Engineer: The target is an SCP2 domain-containing protein from Paenibacillus, possibly a single domain of it, and the binder is a nanobody.

The target sequence is: MGIRDEVEQIVQKINGKPERIRSLQAVYQFNLGNGEFLQVKFHGGQAELFDGTPHKADCRIILSEETFRKLLNNQLNAIAAYMSGALKVEGKLSLAFKLADVLKACF

The starting nanobody is: EVQLVESGGGVVQPGGSLRLSCAASGFISRDDGMYWYRQAAGIERELIATILSWGTINYVDSVKGRFTISRDNSENTMYLQMNSLRAEDTGLYYCAREVDDDRRPLYWGQGTLVTVSS

In silico complex, binder last:
């Protein structure tokens, strides 16, 4: 299963619990290396996946596919990954930790 | 313009408790998150606890269950309650606040020293 399909499955899980994202208005951009980008936009109590970089990102997260899978499956301590450099953040740092909290609520 | 002042550090025995405070001066136009970092001698600063503007709280595993972050929005003050302190908790503790300025993501306090010694 490719990383895009895995993100889509997680986005569906997030949308199944809209109370956690009701007030979240942000575009997350994931830089996976090798020129691969995905965006997840949160608005109106919903999350939507986009390929590439069609929107201006509020929070750009740079990480490997392996680290991204761990994040998506709630198998990554976001603080530890940030401190080690396994997860790098450009833009608002609080949005990165908010995303980890949103993902945690799906498990 | 944003100034942060930590207080409450000191010397305690292992198993002891301390409560750190971080007071922000003036009114802050936006506050998306507040953070506690610590720095042991010869090591880079380590993020240990977060409290976000919408109430989300996170801890690094080494302090989870022992430390509690909170804040009093009416006083513009953040707290770190530290219980069951260990020697490895010794260090300079900083508070930090996210500012809505893409060029300067965090403002820092001066630090307060915590020493845990037997």
């Amino acid at each position: 299963m490719g990383i895009r399909d895995e993100v889509e499955q997680i986005v569906q899980k997030i949308n199944g619990k809209p109370e956690r994202i009701r007030s979240l208005q942000a575009v997350y951009q994931f830089n996976l290396g090798n020129g691969e980008f995905l965006q997840v936009k949160f608005h109106g109590g919903q999350a939507e996946l986009f390929d590439g970089t069609p929107h201006k990102a509020d929070c750009r997260i740079i990480l490997s596919e392996e680290t991204f899978r761990k994040l998506l499956n709630n198998q990554l301590n976001a603080i530890a990954a940030y401190m080690s450099g396994a997860l790098k953040v450009e833009g608002k740092l609080s949005l990165a930790f908010k995303l980890a909290d949103v993902l945690k609520a799906c498990f | 313009e944003v100034q942060l002042v930590e207080s409450g550090g000191g010397v305690v025995q292992p198993g002891g408790s301390l409560r750190l405070s971080c007071a922000a001066s003036g009114f802050i136009s936006r506050d998306d998150g507040m953070y506690w970092y610590r720095q042991a001698a010869g090591i880079e600063r380590e993020l240990i606890a977060t409290i976000l503007s919408w109430g989300t709280i996170n801890y690094v595993d080494s302090v989870k269950g022992r430390f509690t972050i909170s804040r009093d929005n009416s006083e513009n003050t953040m707290y770190l309650q530290m219980n069951s302190l260990r020697a490895e908790d010794t260090g300079l503790y900083y508070c930090a606040r996210e500012v809505d300025d893409d060029r300067r993501p965090l403002y820092w306090g001066q630090g307060t020293l915590v020493t845990v010694s037997s």

What does the site look like?

Analyst: It spans helices and neighboring loops. The target's Ile79, Tyr82, Met83, Leu93 and Phe97 offer a hydrophobic surface, accompanied by polar Ser94 and charged Lys92, Lys98 and Asp101. Numbering runs sequentially along each chain, with no antibody scheme. All structures and outcomes here are computed, and none has been measured.

Engineer: How does E98M, in the binder's CDR3, fare?

Analyst: It ranks lower than the start. Glu98 hydrogen-bonds to the backbone of target Leu93 and Ser94 and to the Ser94 side chain, while resting against Lys92. Methionine has no carboxylate to make those bonds, which may be why the variant cannot be placed reliably.

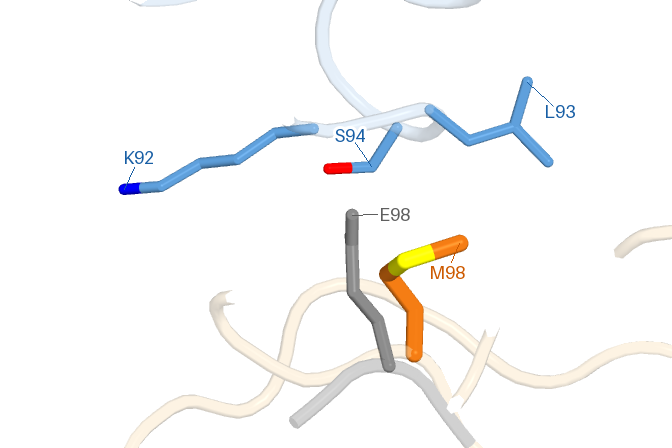
E98M beside target Lys92, Leu93 and Ser94, with the old side chain gray, the new one orange and the target's residues blue. Only one of the repeated predictions is pictured each time, with dashes for its possible hydrogen bonds; only those that persist from model to model count as bonds in the text.

Engineer: What about Y35I, in CDR1?

Analyst: Predicted binding is weaker. Tyr35 lies against target Leu93 and Phe97 and hydrogen-bonds to the Ser94 backbone. The variant's pose is uncertain, but isoleucine has neither the reach nor the hydroxyl to do both jobs.

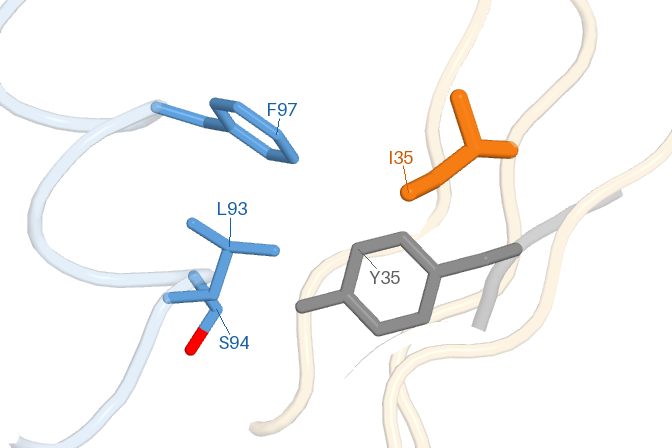
Y35I with target Leu93, Ser94 and Phe97.

Engineer: And W54Y, in CDR2?

Analyst: Predicted binding is essentially unchanged, so Trp54 stays. Tryptophan rests against target Lys98, whereas tyrosine only grazes target Ser23. Another aromatic ring seems tolerable in this design.

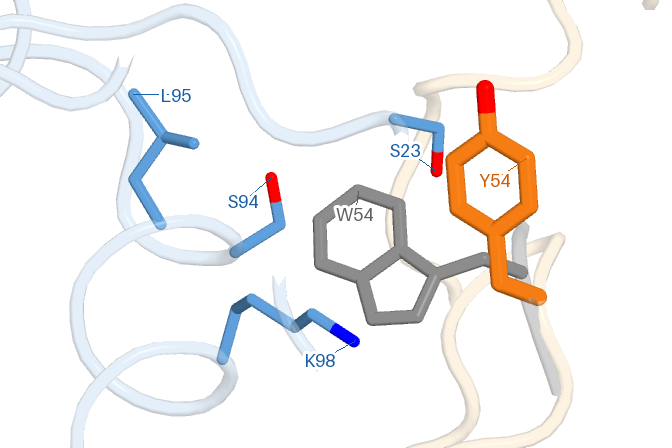
W54Y with target Ser23, Ser94, Leu95 and Lys98.

Engineer: What does W54R do?

Analyst: It comes out behind in the prediction, with no dependable pose. It replaces a ring next to target Lys98 with a positive charge, so repulsion is a plausible cause.

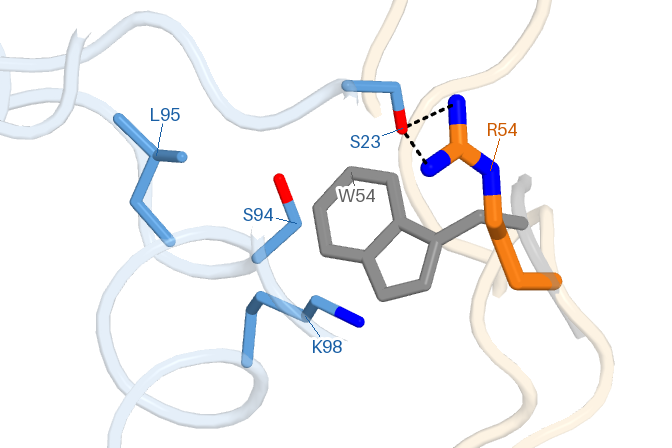
W54R with target Ser23, Ser94, Leu95 and Lys98.

Engineer: How does Y35Q compare?

Analyst: This variant ranks lower, and its placement is unresolved. Glutamine can form hydrogen bonds, but probably cannot replace the ring's broad contact with target Leu93 and Phe97.

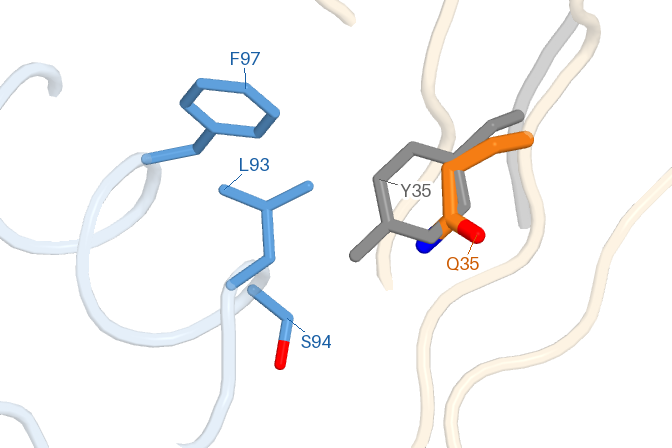
Y35Q near target Leu93, Ser94 and Phe97.

Engineer: And Y35R?

Analyst: That is computed to be unfavorable, again without a trustworthy pose. A flexible, charged side chain presumably suits target Leu93 and Phe97 less well than tyrosine does. The start remains the running best.

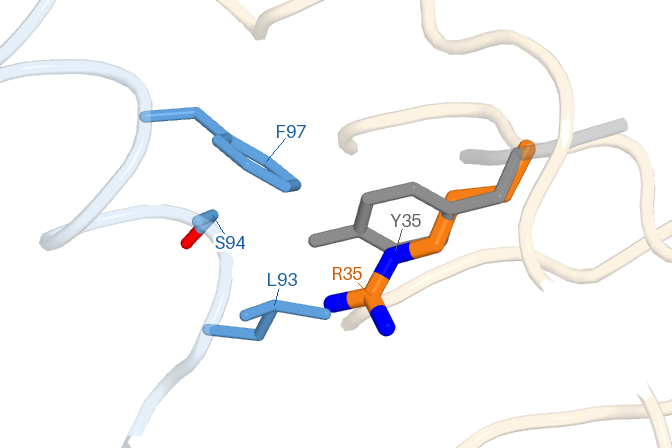
Y35R near target Leu93, Ser94 and Phe97.

Engineer: What happens with L106W, in CDR3?

Analyst: Predicted binding is far stronger, and this becomes the running best. Leu106 has no consistent contact with the target, while Trp106 reaches target Leu93. The larger ring likely covers hydrophobic surface that leucine leaves open. Binder Glu98 stops packing against target Ser94 but keeps its hydrogen bonds.

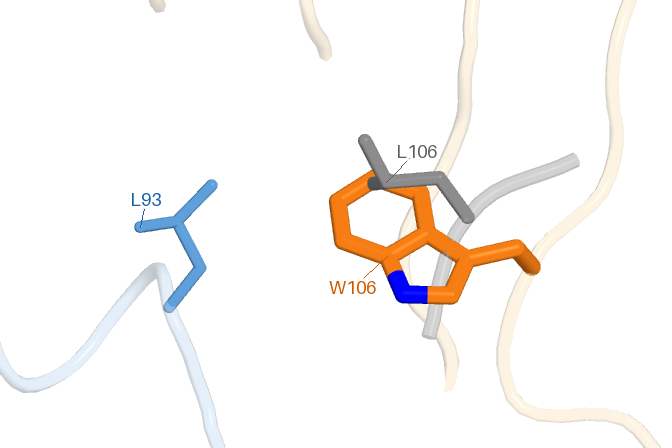
L106W beside target Leu93.

Engineer: With Trp106 in place, what does Y35L give?

Analyst: It ranks far lower than the running best, and no clear pose emerges. Leucine is hydrophobic, but lacks tyrosine's flat face for target Leu93 and Phe97 and its hydroxyl for the Ser94 backbone. The position appears to need that combination.

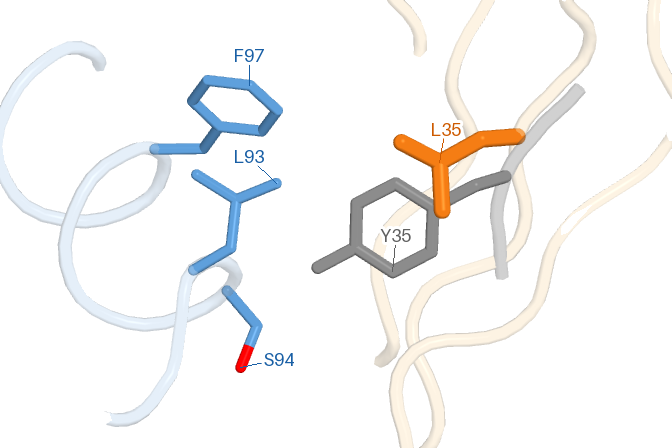
Y35L with target Leu93, Ser94 and Phe97.

Engineer: How about E98Y?

Analyst: Predicted binding is greatly reduced, and the variant's contacts are uncertain. As with methionine, the likely problem is losing a compact carboxylate that accepts hydrogen bonds from target Leu93 and Ser94. A hydroxyl on a bulky ring is a poor geometric substitute.

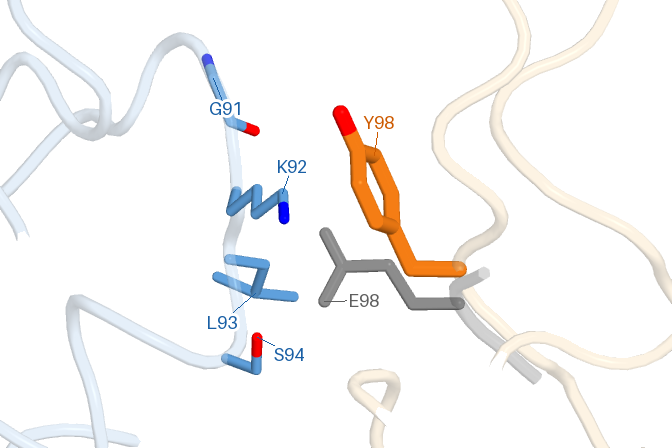
E98Y, laid onto the earlier design's pose, with target Gly91, Lys92, Leu93 and Ser94.

Engineer: What about D102E, also in CDR3?

Analyst: It ranks higher and is carried forward with Trp106. Asp102 has no stable target contact, and the longer glutamate only brushes target Lys56. Elsewhere, binder Trp54 gains a hydrogen bond to target Asp101, while binder Leu52 loses contact with target Ser94. The benefit may be indirect, since the glutamate's own contact hardly explains it.

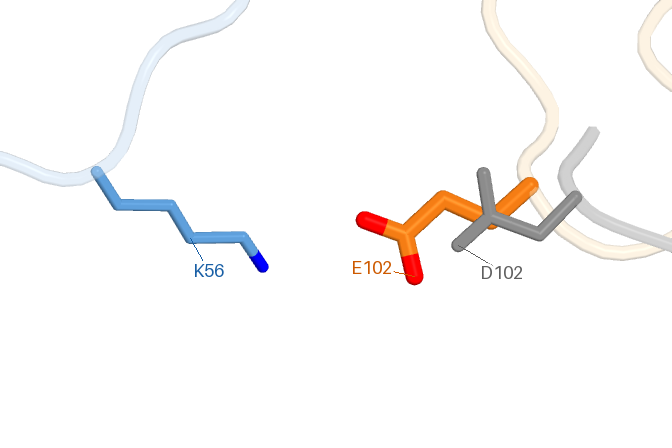
D102E with target Lys56.

Engineer: How does Y59F, in CDR2, fare?

Analyst: It comes out behind in the prediction. Both tyrosine and phenylalanine only skim target Ile79, so the contacts do not explain the drop.

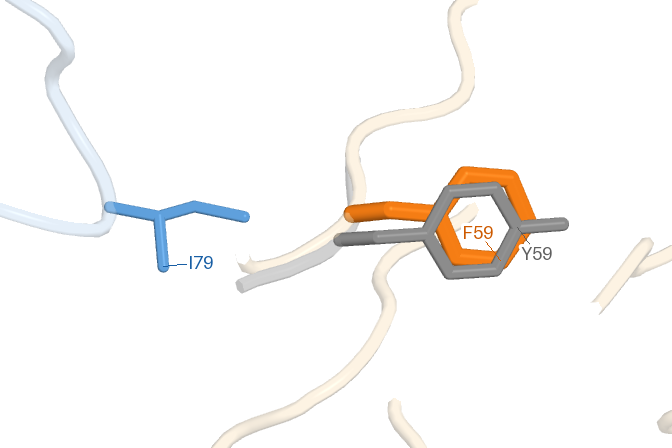
Y59F beside target Ile79.

Engineer: And Y59A?

Analyst: It ranks about level with the running best, which keeps Tyr59. Alanine also just skims target Ile79, and binder Leu47 loses its contact with target Met83. Since alanine lacks the hydroxyl too, a simple need for that group cannot account for the phenylalanine result.

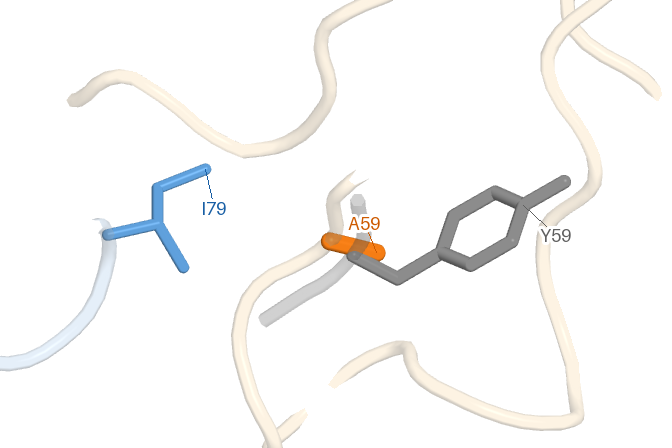
Y59A beside target Ile79.

Engineer: What does L52M do in the same loop?

Analyst: Predicted binding is improved, so Met52 joins Trp106 and Glu102 in the running best. Leucine contacts target Phe97, while methionine reaches both Phe97 and Ser94. Its unbranched, flexible chain may fit this surface more closely. Binder Thr50 also picks up contact with Phe97, although binder Leu47 loses contact with target Met83.

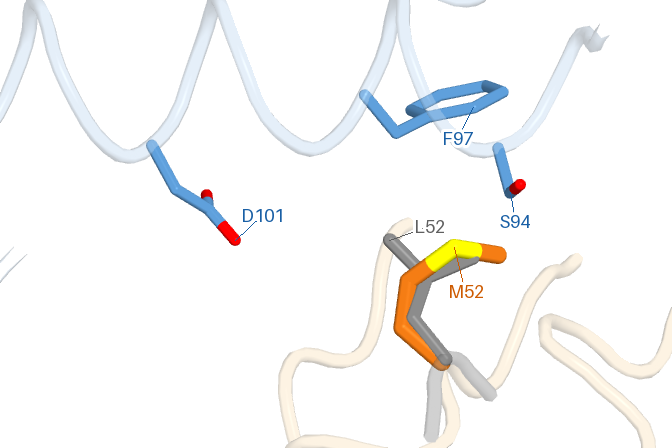
L52M with target Ser94, Phe97 and Asp101.

Engineer: How does W54D compare with that design?

Analyst: It ranks far lower. Here Trp54 lies against target Ser94, Phe97 and Lys98 and hydrogen-bonds to Asp101. Aspartate trades all that for a salt bridge with Lys98. Binder Met52 also loses its contact with Phe97, and binder Thr56 its hydrogen bond to Asp101. A complementary charge apparently cannot make up for the ring.

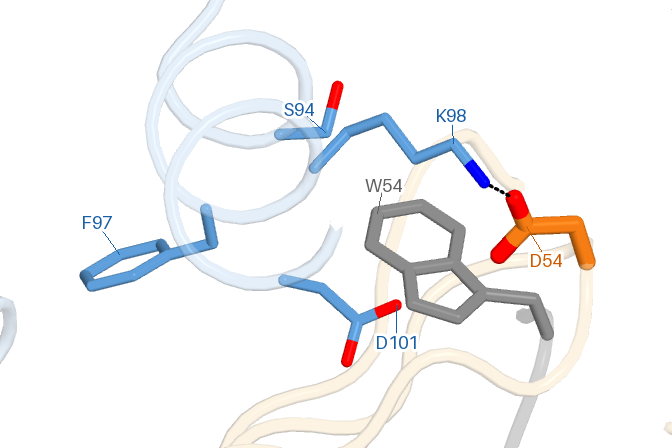
W54D with target Ser94, Phe97, Lys98 and Asp101.

Engineer: What is the effect of T50W, also in CDR2?

Analyst: The mutation is computed to be unfavorable. Thr50 touches target Phe97, and tryptophan keeps that contact while adding target Ile79. However, Leu47 in the binder's framework loses its packing against target Tyr82 and Phe97. The large ring may crowd out a neighbor that already covers this surface.

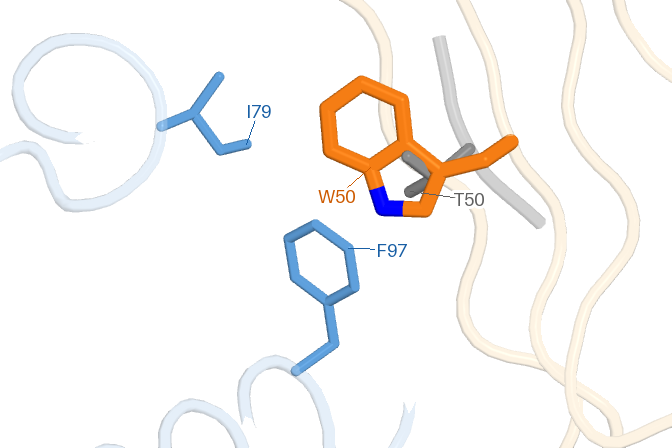
T50W with target Ile79 and Phe97.

Engineer: And W54M?

Analyst: Predicted binding is much weaker. Methionine makes only glancing contact with target Lys98, giving up tryptophan's broad packing and its bond to Asp101, though binder Leu47 regains target Met83. This suggests that hydrophobicity alone is not enough and that an aromatic shape matters.

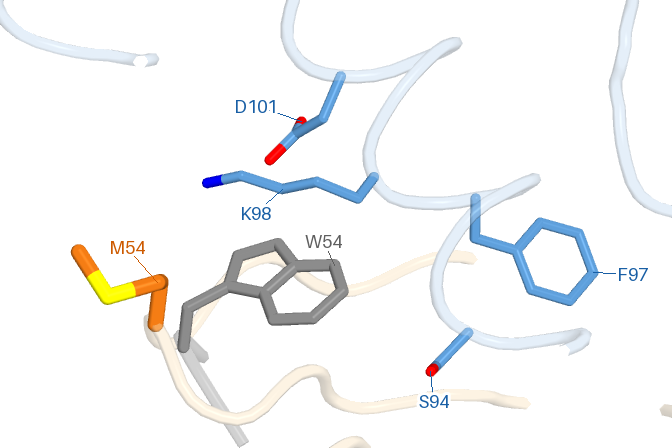
W54M with target Ser94, Phe97, Lys98 and Asp101.

Engineer: Where does T56Y, further along CDR2, land?

Analyst: It comes out behind the running best in the prediction. Thr56 sits against target Asp101 and hydrogen-bonds to it. Tyrosine still touches Asp101 and reaches target Phe97, but the hydrogen bond is gone. Binder Trp54 also loses contact with target Ser94, while binder Leu47 regains target Met83. The short threonine probably holds its hydroxyl at a better distance for the aspartate.

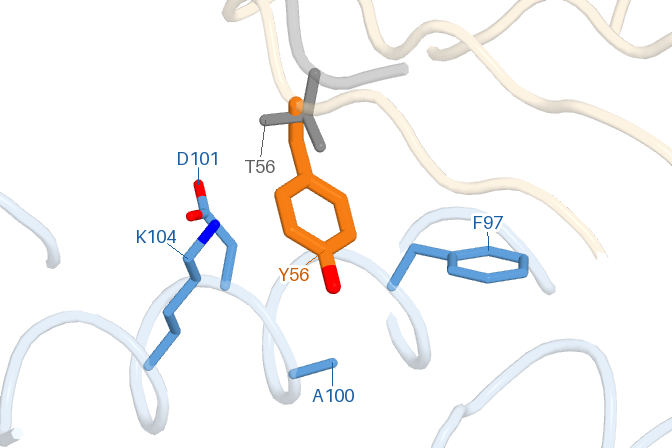
T56Y with target Phe97, Ala100, Asp101 and Lys104.

Engineer: What about N58L, in the same loop?

Analyst: Predicted binding is sharply reduced. Asparagine and leucine both lie against target Ile79 and Phe97, so their own contacts do not explain it. Binder Thr50 and Trp54 both lose contact with Phe97, though binder Leu47 picks up target Met83. Leucine may disturb the way the loop settles around Phe97.

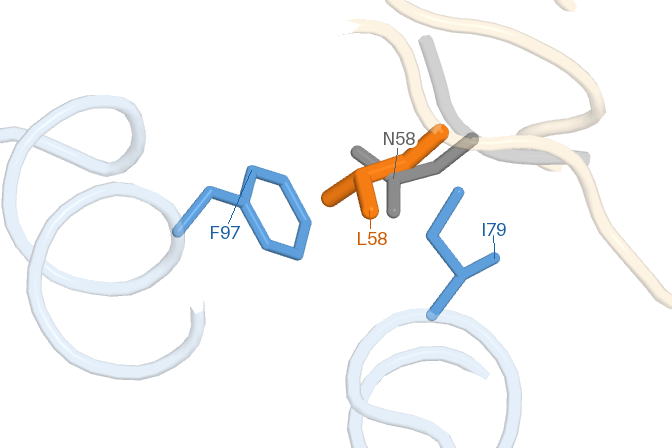
N58L with target Ile79 and Phe97.

Engineer: Which design ranks highest overall?

Analyst: The one carrying L52M, D102E and L106W. It ranks far higher than the start, and its interface is predicted with confidence.

Its sequence is: EVQLVESGGGVVQPGGSLRLSCAASGFISRDDGMYWYRQAAGIERELIATIMSWGTINYVDSVKGRFTISRDNSENTMYLQMNSLRAEDTGLYYCAREVDDERRPWYWGQGTLVTVSS

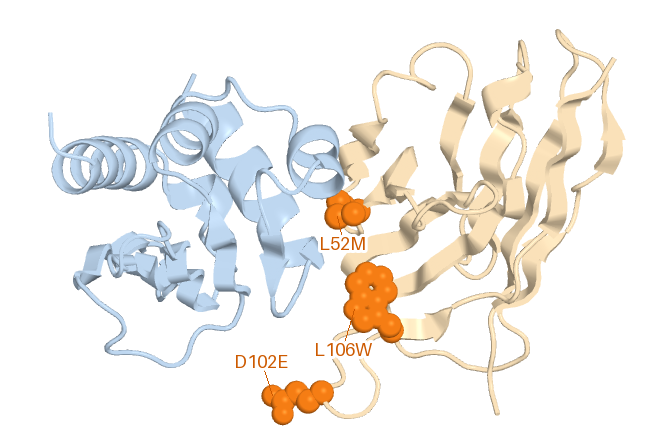
The whole final complex, with the target pale blue, the binder pale orange and the side chains from L52M, D102E and L106W as orange spheres.

Engineer: So what does this target want from a binder?

Analyst: The predictions favor close coverage of target Leu93 and Phe97, with well-placed hydrogen bonds alongside. On the binder, that means tyrosine at 35 for its ring and hydroxyl, and glutamate at 98 for the backbone of target Leu93 and Ser94. Tryptophan at 106 adds cover for Leu93, and flexible methionine at 52 spans Ser94 and Phe97. Position 54 prefers an aromatic ring, with tryptophan also bonding to target Asp101, while tyrosine is comparable in the starting design. Small polar side chains suit 50, 56 and 58, as threonine, threonine and asparagine. Glutamate is favored at 102, for reasons the contacts leave unclear.

The predictions disfavor replacing binder Tyr35 or Glu98, swapping the ring at 54 for a charged or flexible chain, and putting larger, more hydrophobic residues at 50, 56 or 58. Phenylalanine at 59 also ranks lower, although alanine is tolerated there. Added bulk seems to help where it reaches uncovered target surface, and to hurt where it costs a hydrogen bond or displaces a neighbor's contacts.